# Designing a nanobody against prefoldin subunit 1

The target is prefoldin subunit 1 from Entelegynae, possibly a single domain of it.

Target sequence: MCEPFFLRTKPEREAFQELQAKVLDTTQKLKLADIQIDSLSKTIQHAQLTQQELKSFPADSNMYNGVGRMFLLTPQGKIISMLSEKIQTSQDKIKELETSKSYLERGMKESEANLRELVESKRKD

Starting nanobody, numbered sequentially along the chain: QVQLVESGGGLVQVGGSLRLSCVVSGSDIIGALMGWYRQAPGKRREMVADIIGASLTFYAGSVKGRFTISRDNAKKTSYLQMNNVKPEDTGVYYCRLLTNPTYWGQGTQVTVSS

A model of the two together, with the target as the first chain:
Amino acid sequence: MCEPFFLRTKPEREAFQELQAKVLDTTQKLKLADIQIDSLSKTIQHAQLTQQELKSFPADSNMYNGVGRMFLLTPQGKIISMLSEKIQTSQDKIKELETSKSYLERGMKESEANLRELVESKRKD
Amino acid sequence: QVQLVESGGGLVQVGGSLRLSCVVSGSDIIGALMGWYRQAPGKRREMVADIIGASLTFYAGSVKGRFTISRDNAKKTSYLQMNNVKPEDTGVYYCRLLTNPTYWGQGTQVTVSS
Repeated sequence: MCEPFFLRTKPEREAFQELQAKVLDTTQKLKLADIQIDSLSKTIQHAQLTQQELKSFPADSNMYNGVGRMFLLTPQGKIISMLSEKIQTSQDKIKELETSKSYLERGMKESEANLRELVESKRKD
Repeated sequence: QVQLVESGGGLVQVGGSLRLSCVVSGSDIIGALMGWYRQAPGKRREMVADIIGASLTFYAGSVKGRFTISRDNAKKTSYLQMNNVKPEDTGVYYCRLLTNPTYWGQGTQVTVSS
């Protein structure tokens, strides 16, 4: 009885439901962004470990670049450079996602505040 | 001053394709969330697609598999590729840039004819 009466009109119920839906949608997007950031972080760590291992060999060594089931003879310096580019690209993607998360988090905080305000103002009335 | 200008709308036959563009001026778009929404007459504006970062994409169920959102941060542009369009896709399509605050374009009309 009490909950429906302080959201008495159709516009009020729709506004409340819209805010709830926005919060849930934003929460899901934040989760998926975190999963992608974690995946990119693991990519960076793997590339860094590979570079460290490669640098333990003589500098003039030729090495195979494993691409699926293909093995290509590739100079050590080129492989290290390719890994550095992969690290940089992945770091840039993480930074972009972290900026996106900041916008989502701020928007969600505002929506939660508006939702709390709506509930409190209607309960007092 | 941030402005969003949509283009590429118009008349398209059922089953056809259309590509919408949204050009942002007054800001770069790196890290911003971009999206496309639509509104048919007598209906509420609804989400069609969102893109977060380079390739994290979200779609309304009614357009999944037919529409593709993408972005080009260097050109400050978001794209909506609409394939296999249906009469239900008719409406005004709005570009959204989510920063603080949220910005909207003026909209571009898409009309699907049989």

All structures and changes in binding here come from prediction, not measurement.

## CDR1 and CDR2 against the target helices

Problem: Binder L56, in CDR2, rests against target L32 and A33. What does the swap L56N do?

Solution: The variant ranks far worse than the starting design, which remains the baseline. No reliable pose emerges. A polar amide is probably a poor substitute for leucine against two nonpolar side chains.

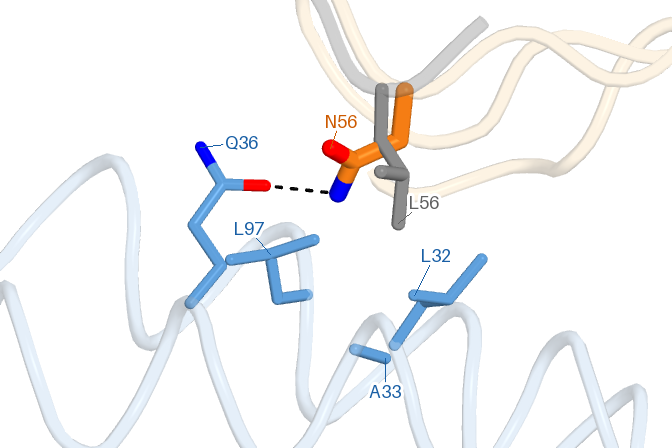
L56N near target L32, A33, Q36 and L97, with the old side chain gray, the new one orange and target residues blue. Only one of the repeated predictions is pictured each time, with dashes for its possible hydrogen bonds; some don't hold up in repeat predictions, and the text doesn't count them.

Problem: In CDR1, G31 hydrogen-bonds to target S100, including backbone to backbone, while A32 grazes target Y103. How do G31A and A32V fare together?

Solution: Computed binding goes down sharply, and the binder cannot be placed with confidence. The added bulk may disturb the close backbone approach to target S100, though neither swap can be blamed alone.

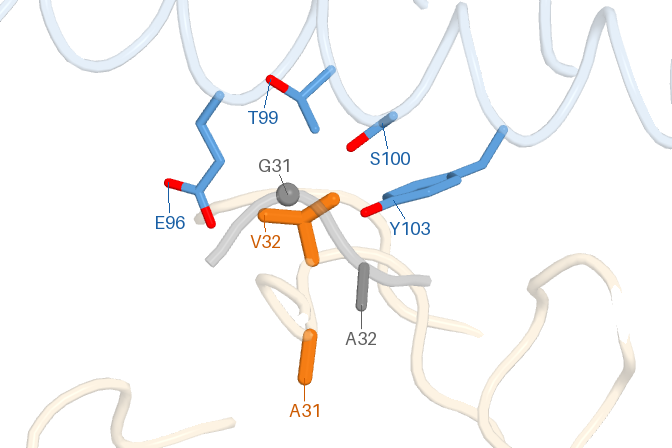
An overlay of G31A and A32V beside target E96, T99, S100 and Y103.

Problem: L33 in CDR1 lies against target S100 and L104, and S55 in CDR2 just reaches target Q36. What follows from L33F with S55T?

Solution: The pair is predicted to be very harmful and yields no dependable pose. A rigid phenyl ring may fit badly where leucine sat, but threonine's extra methyl group could also contribute.

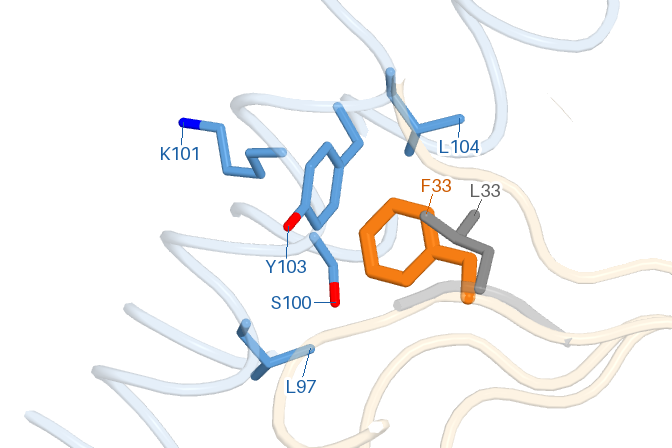
An overlay of L33F among target L97, S100, Y103 and L104.

Problem: A54 in CDR2 makes only glancing contact with target E96. Does removing its methyl group through A54G matter?

Solution: The swap is predicted to be harmless, ranking about level with the baseline, and is not carried forward. Glycine also brushes target E96, suggesting that the methyl group adds little.

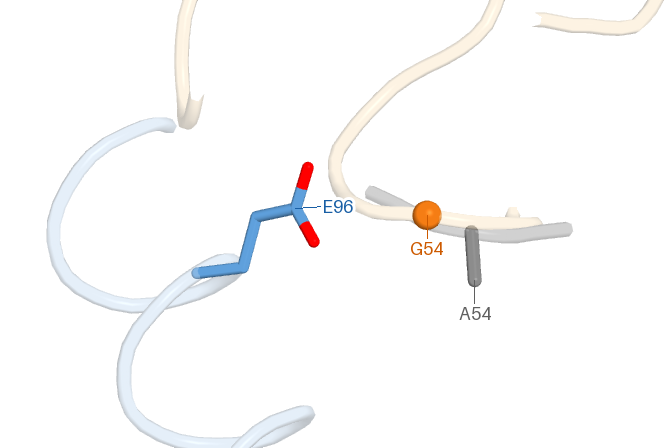
A54G next to target E96.

Problem: Binder G31 meets target S100 through backbone hydrogen bonds. What happens when G31D adds a negative charge?

Solution: This variant badly underperforms in silico. The binder docks differently, with D31 hydrogen-bonding to target T43 and forming a salt bridge with target K86. Aspartate may disrupt the original backbone pairing or be repelled by nearby target E96.

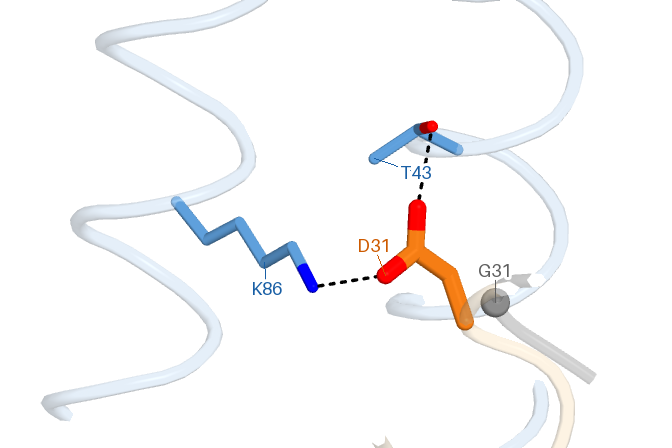
An overlay of G31D with target T43 and K86.

## The CDR3 edge and the CDR2 face

Problem: L98 in CDR3 lightly touches target Y103 and L104. What is the effect of shortening it with L98V?

Solution: Computed binding stays about the same, and the baseline keeps leucine. V98 still skims target Y103 but no longer reaches L104, a contact probably too marginal to matter.

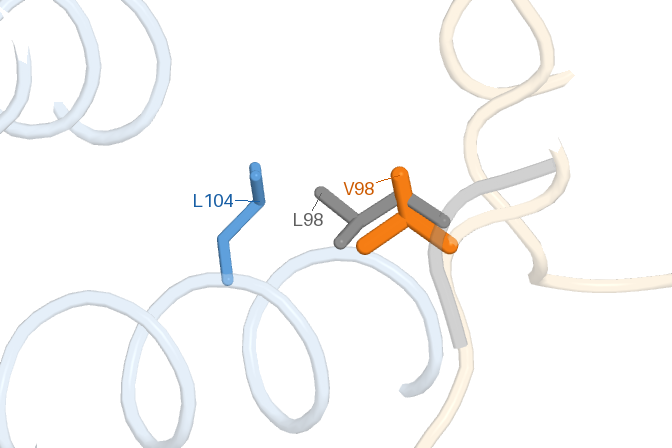
L98V beside target L104.

Problem: Binder L56 contacts target L32 and A33. How does L56V, smaller but still nonpolar, compare?

Solution: It is inferior by the score. V56 leans on target Q36 instead of the nonpolar pair. Taken with L56N, this suggests that the position needs leucine's reach as well as its hydrophobic character.

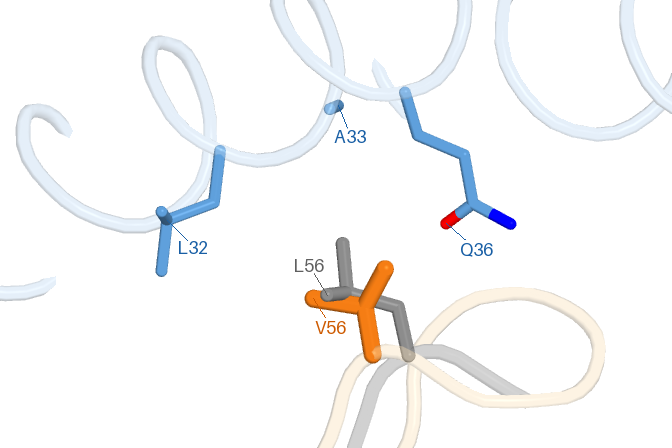
L56V with target L32, A33 and Q36.

Problem: F58 in CDR2 sits against target K29 and L32. What comes of replacing its ring with an amide in F58N?

Solution: The variant ranks much worse. The pose changes, leaving N58 in faint contact with target R116 and E120. Asparagine probably cannot supply the broad nonpolar surface that suits a leucine and the hydrocarbon stem of a lysine.

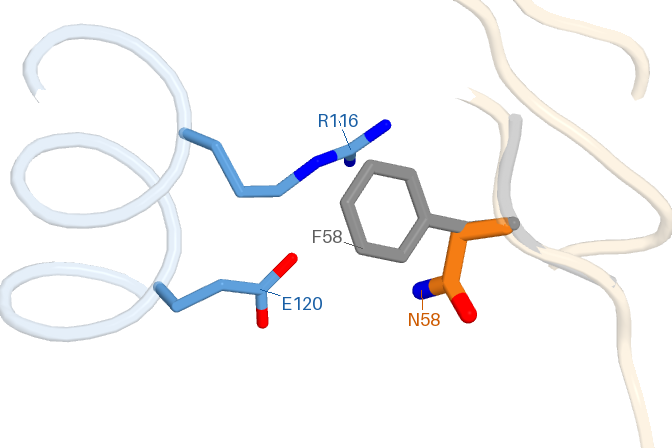
An overlay of F58N near target R116 and E120.

Problem: Binder S55 has only a light contact with target Q36. How does the design respond to S55D?

Solution: Computed binding goes up, and this variant becomes the baseline. D55 hydrogen-bonds to target Q36 and forms a salt bridge with target K93. Binder G53 also gains a backbone hydrogen bond to target S100, while binder L33 loses its packing there. The carboxylate likely helps by engaging an amide and a positive charge that serine left largely unused.

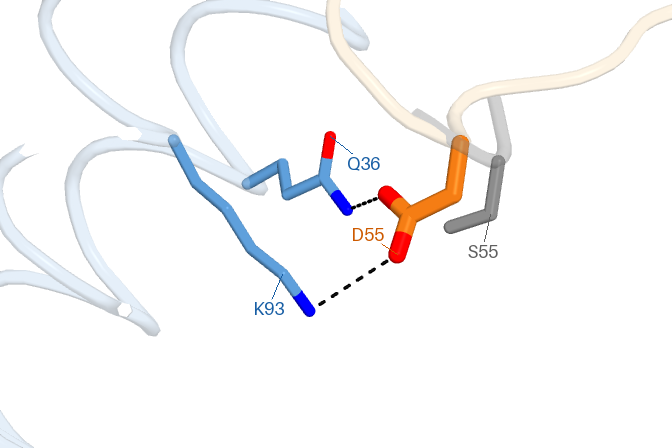
S55D alongside target Q36 and K93.

## Around target S100 and K29

Problem: G53 in CDR2 now bonds through its backbone to target S100, and binder L98 grazes target Y103 and L104. What do G53V and L98Y do together?

Solution: They are predicted to be strongly harmful, and no trustworthy pose is found. Valine may crowd the backbone contact, or tyrosine may be too large for the CDR3 edge. This variant cannot separate the two.

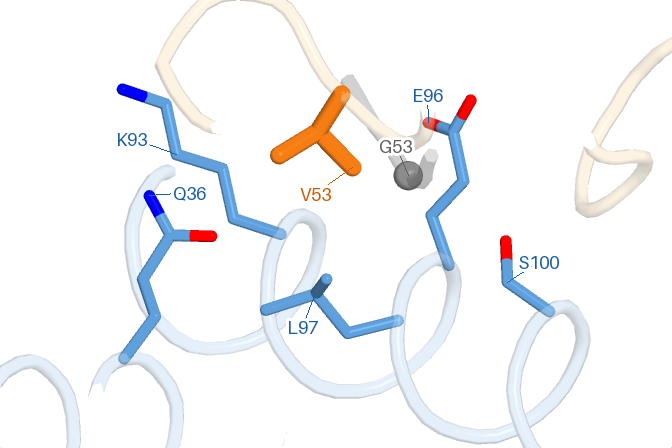
An overlay of G53V among target Q36, K93, E96, L97 and S100.

Problem: Binder L33 rests on target L104, and binder G53 bonds to target S100. Where does L33T with G53P rank?

Solution: It ranks far worse than the baseline. In a different pose, T33 hydrogen-bonds to target T50 and P53 lies against target H46. Proline restricts the backbone and lacks an amide hydrogen, while threonine offers less nonpolar surface, so either could undermine the original fit.

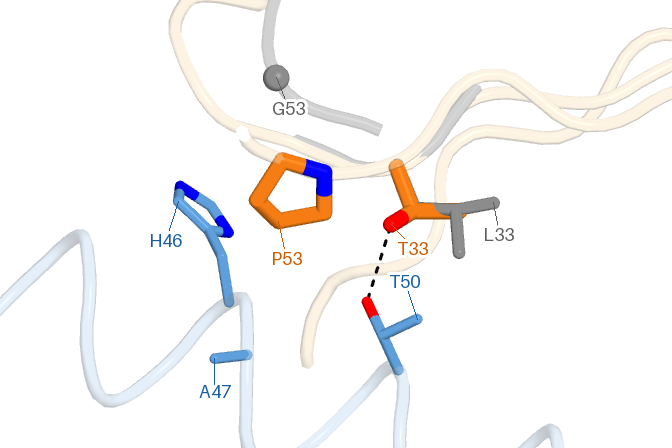
An overlay of L33T and G53P with target H46, A47 and T50.

Problem: The ring of binder F58 covers target K29 and L32. What does adding a hydroxyl through F58Y change?

Solution: Computed binding goes down steeply. The binder relocates, setting Y58 against target F57, S61 and M63. The original site may have no good place for a polar group, which would also fit F58N, but the contacts do not establish the cause.

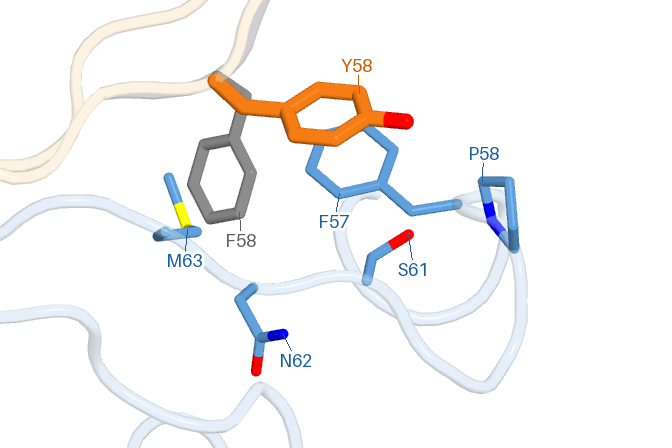
An overlay of F58Y beside target F57, S61 and M63.

Problem: In CDR1, I30 leans on target E96 and G31 pairs with the backbone of target S100. What results from introducing amides with I30Q and G31N?

Solution: The variant is far inferior by the score, and its placement is uncertain. Losing glycine is a plausible cause, given G31D, although I30Q may share responsibility.

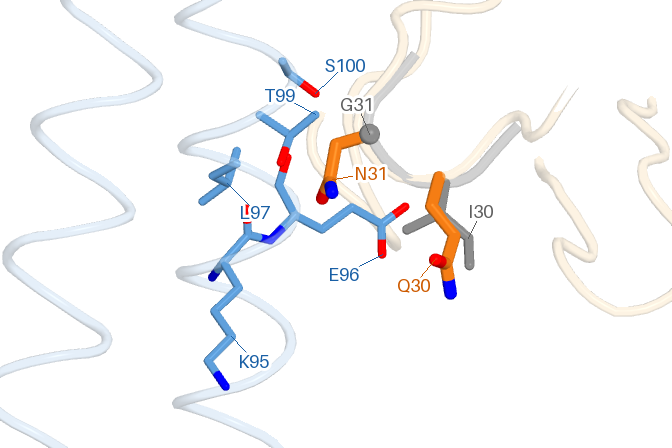
An overlay of I30Q and G31N near target K95, E96, T99 and S100.

Problem: Binder I30 contacts target E96, and binder L33 contacts target L104. How does I30R combined with L33V perform?

Solution: It outperforms the baseline in silico, so both swaps join S55D in a new baseline. R30 still rests on target E96, and V33 touches both target S100 and L104. Binder I52 gains contact with target L104, while binder R71 loses a salt bridge to target E96.

The smaller valine may let the loops settle more snugly. Arginine may suit its acidic neighbor, although R30 makes no modelled salt bridge. Neither swap can take the credit alone.

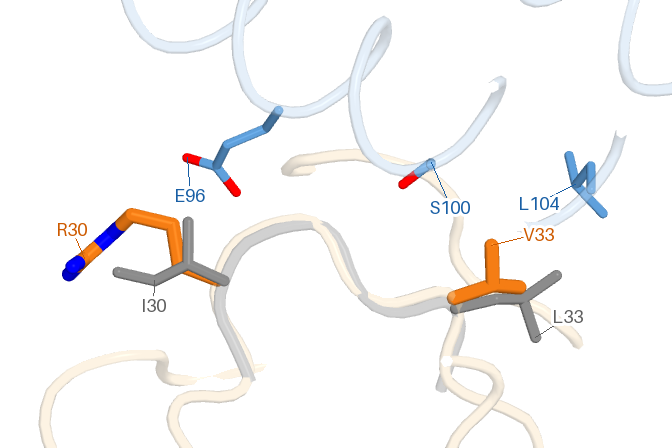
I30R and L33V with target E96, S100 and L104.

Problem: Binder V33 fits against target S100 and L104, and binder F58 against target K29 and L32. What happens with V33R and F58Q?

Solution: The variant ranks much worse and docks elsewhere. R33 contacts target N114 and L118 and forms a salt bridge with target E117, while Q58 hydrogen-bonds to target S121. Making both positions polar probably removes hydrophobic packing that the original site depends on.

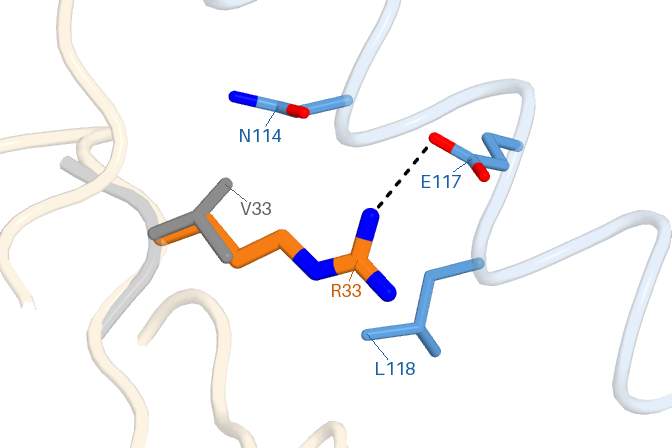
An overlay of V33R among target N114, E117 and L118.

## Loop positions facing target E96 and S100

Problem: Binder G31 lies backbone to backbone with target S100. What does the branched, nonpolar side chain of G31I bring?

Solution: Computed binding goes down. I31 packs against target T99 and keeps a backbone hydrogen bond to target S100, but the bond between the two backbones disappears. Binder L56 also loses its baseline contact with target L97. The added packing apparently fails to repay these losses.

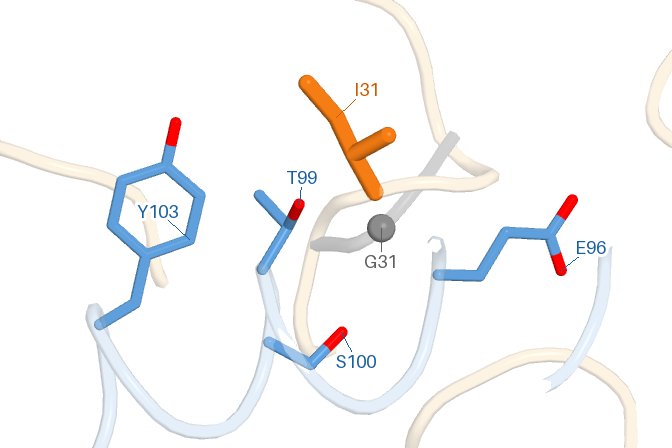
G31I beside target E96, T99, S100 and Y103.

Problem: Binder G31 bonds to target S100, while binder A54 skims target K93 and E96. How do G31Y and A54Y fare?

Solution: Together they underperform heavily in silico. Y31 spreads over target K95, E96 and T99 and retains a backbone hydrogen bond to target S100, though not the backbone pairing. Y54 only brushes target E96.

Binder R30 gains a salt bridge with target D92, and binder N100 gains packing on target Y103. However, binder G53, D55 and L56 lose their respective links to target S100, K93 and L97. The rings seem to buy new contacts at the cost of unseating CDR2.

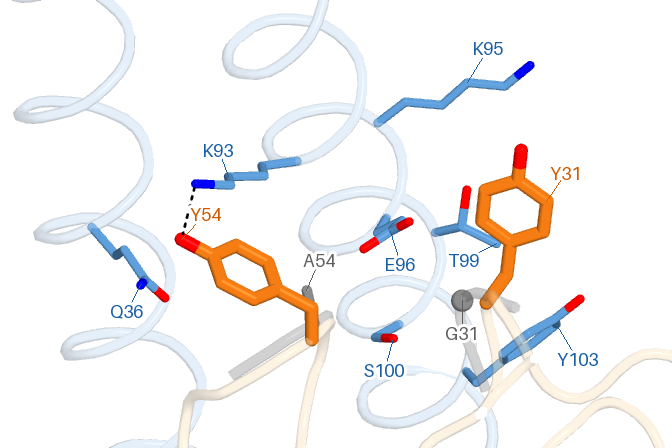
G31Y and A54Y with target K93, K95, E96, T99 and S100.

Problem: In CDR2, the G53 backbone bonds to target S100, and A54 lightly meets target K93 and E96. What is the effect of G53Y with A54H?

Solution: The combination is predicted to be very harmful, with no convincing pose. Adjacent rings may keep this loop from approaching the helix, though their separate effects are unknown.

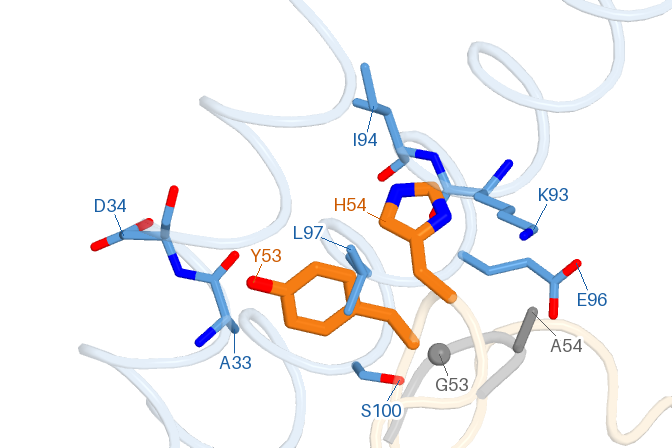
An overlay of G53Y and A54H near target A33, K93, E96, L97 and S100.

Problem: Binder G31 holds target S100 using only its backbone. How does G31L compare with the baseline?

Solution: It is inferior by the score. L31 lies on target E96 and T99 and keeps a backbone hydrogen bond to target S100, again without the backbone pairing. Binder L56 gains packing on target L32, as do binder L98 and N100 on target Y103. Yet binder I52 loses target L104, binder G53 loses its bond to target S100, and binder D55 loses its salt bridge to target K93. A side chain at position 31 probably shifts the fit of both loops.

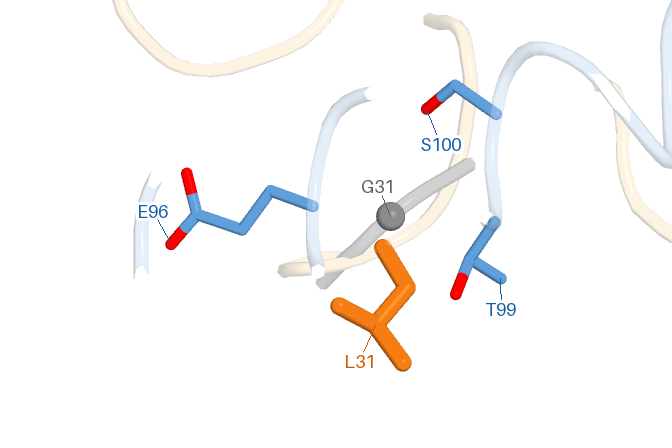
G31L next to target E96, T99 and S100.

## The whole interface

The best design carries I30R, L33V and S55D. It ranks far better than the start, and its interface is predicted with confidence.

Final sequence: QVQLVESGGGLVQVGGSLRLSCVVSGSDIRGAVMGWYRQAPGKRREMVADIIGADLTFYAGSVKGRFTISRDNAKKTSYLQMNNVKPEDTGVYYCRLLTNPTYWGQGTQVTVSS

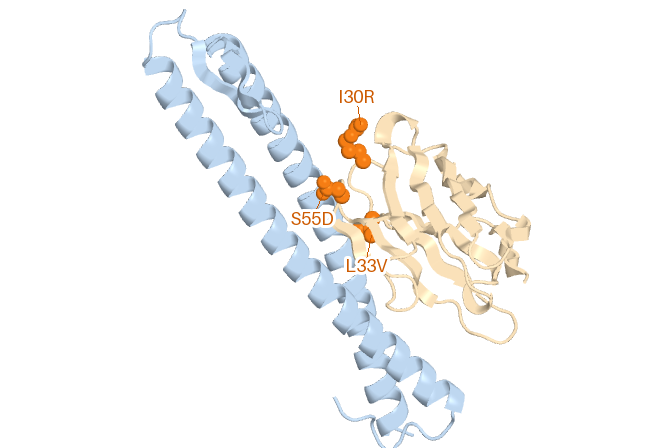
The whole final complex, with the target pale blue, the binder pale orange and the side chains from I30R, L33V and S55D as orange spheres.

The predictions favor a binder that brings its backbone close to target S100, with glycine at binder positions 31 and 53. Every variant replacing either ranks worse, although G53 is only changed alongside another residue.

They also favor well-fitted nonpolar side chains: binder L56 against target A33 and L97, binder F58 against target K29 and L32, and binder V33 against target S100 and L104. Valine's advantage is seen only together with binder R30, beside target E96. The clearest single gain comes from aspartate at binder position 55, facing target Q36 and K93. Further modelled contacts, untested by swaps, link binder D50 and I52 to target K29, and binder N73, T99 and N100 to target E96, Y103 and R106, respectively.

Trimming binder A54 or L98 makes little predicted difference. The changes to avoid are shorter or polar side chains at binder position 56, polar groups at 58, and added bulk at the two glycines, even when it creates new contacts.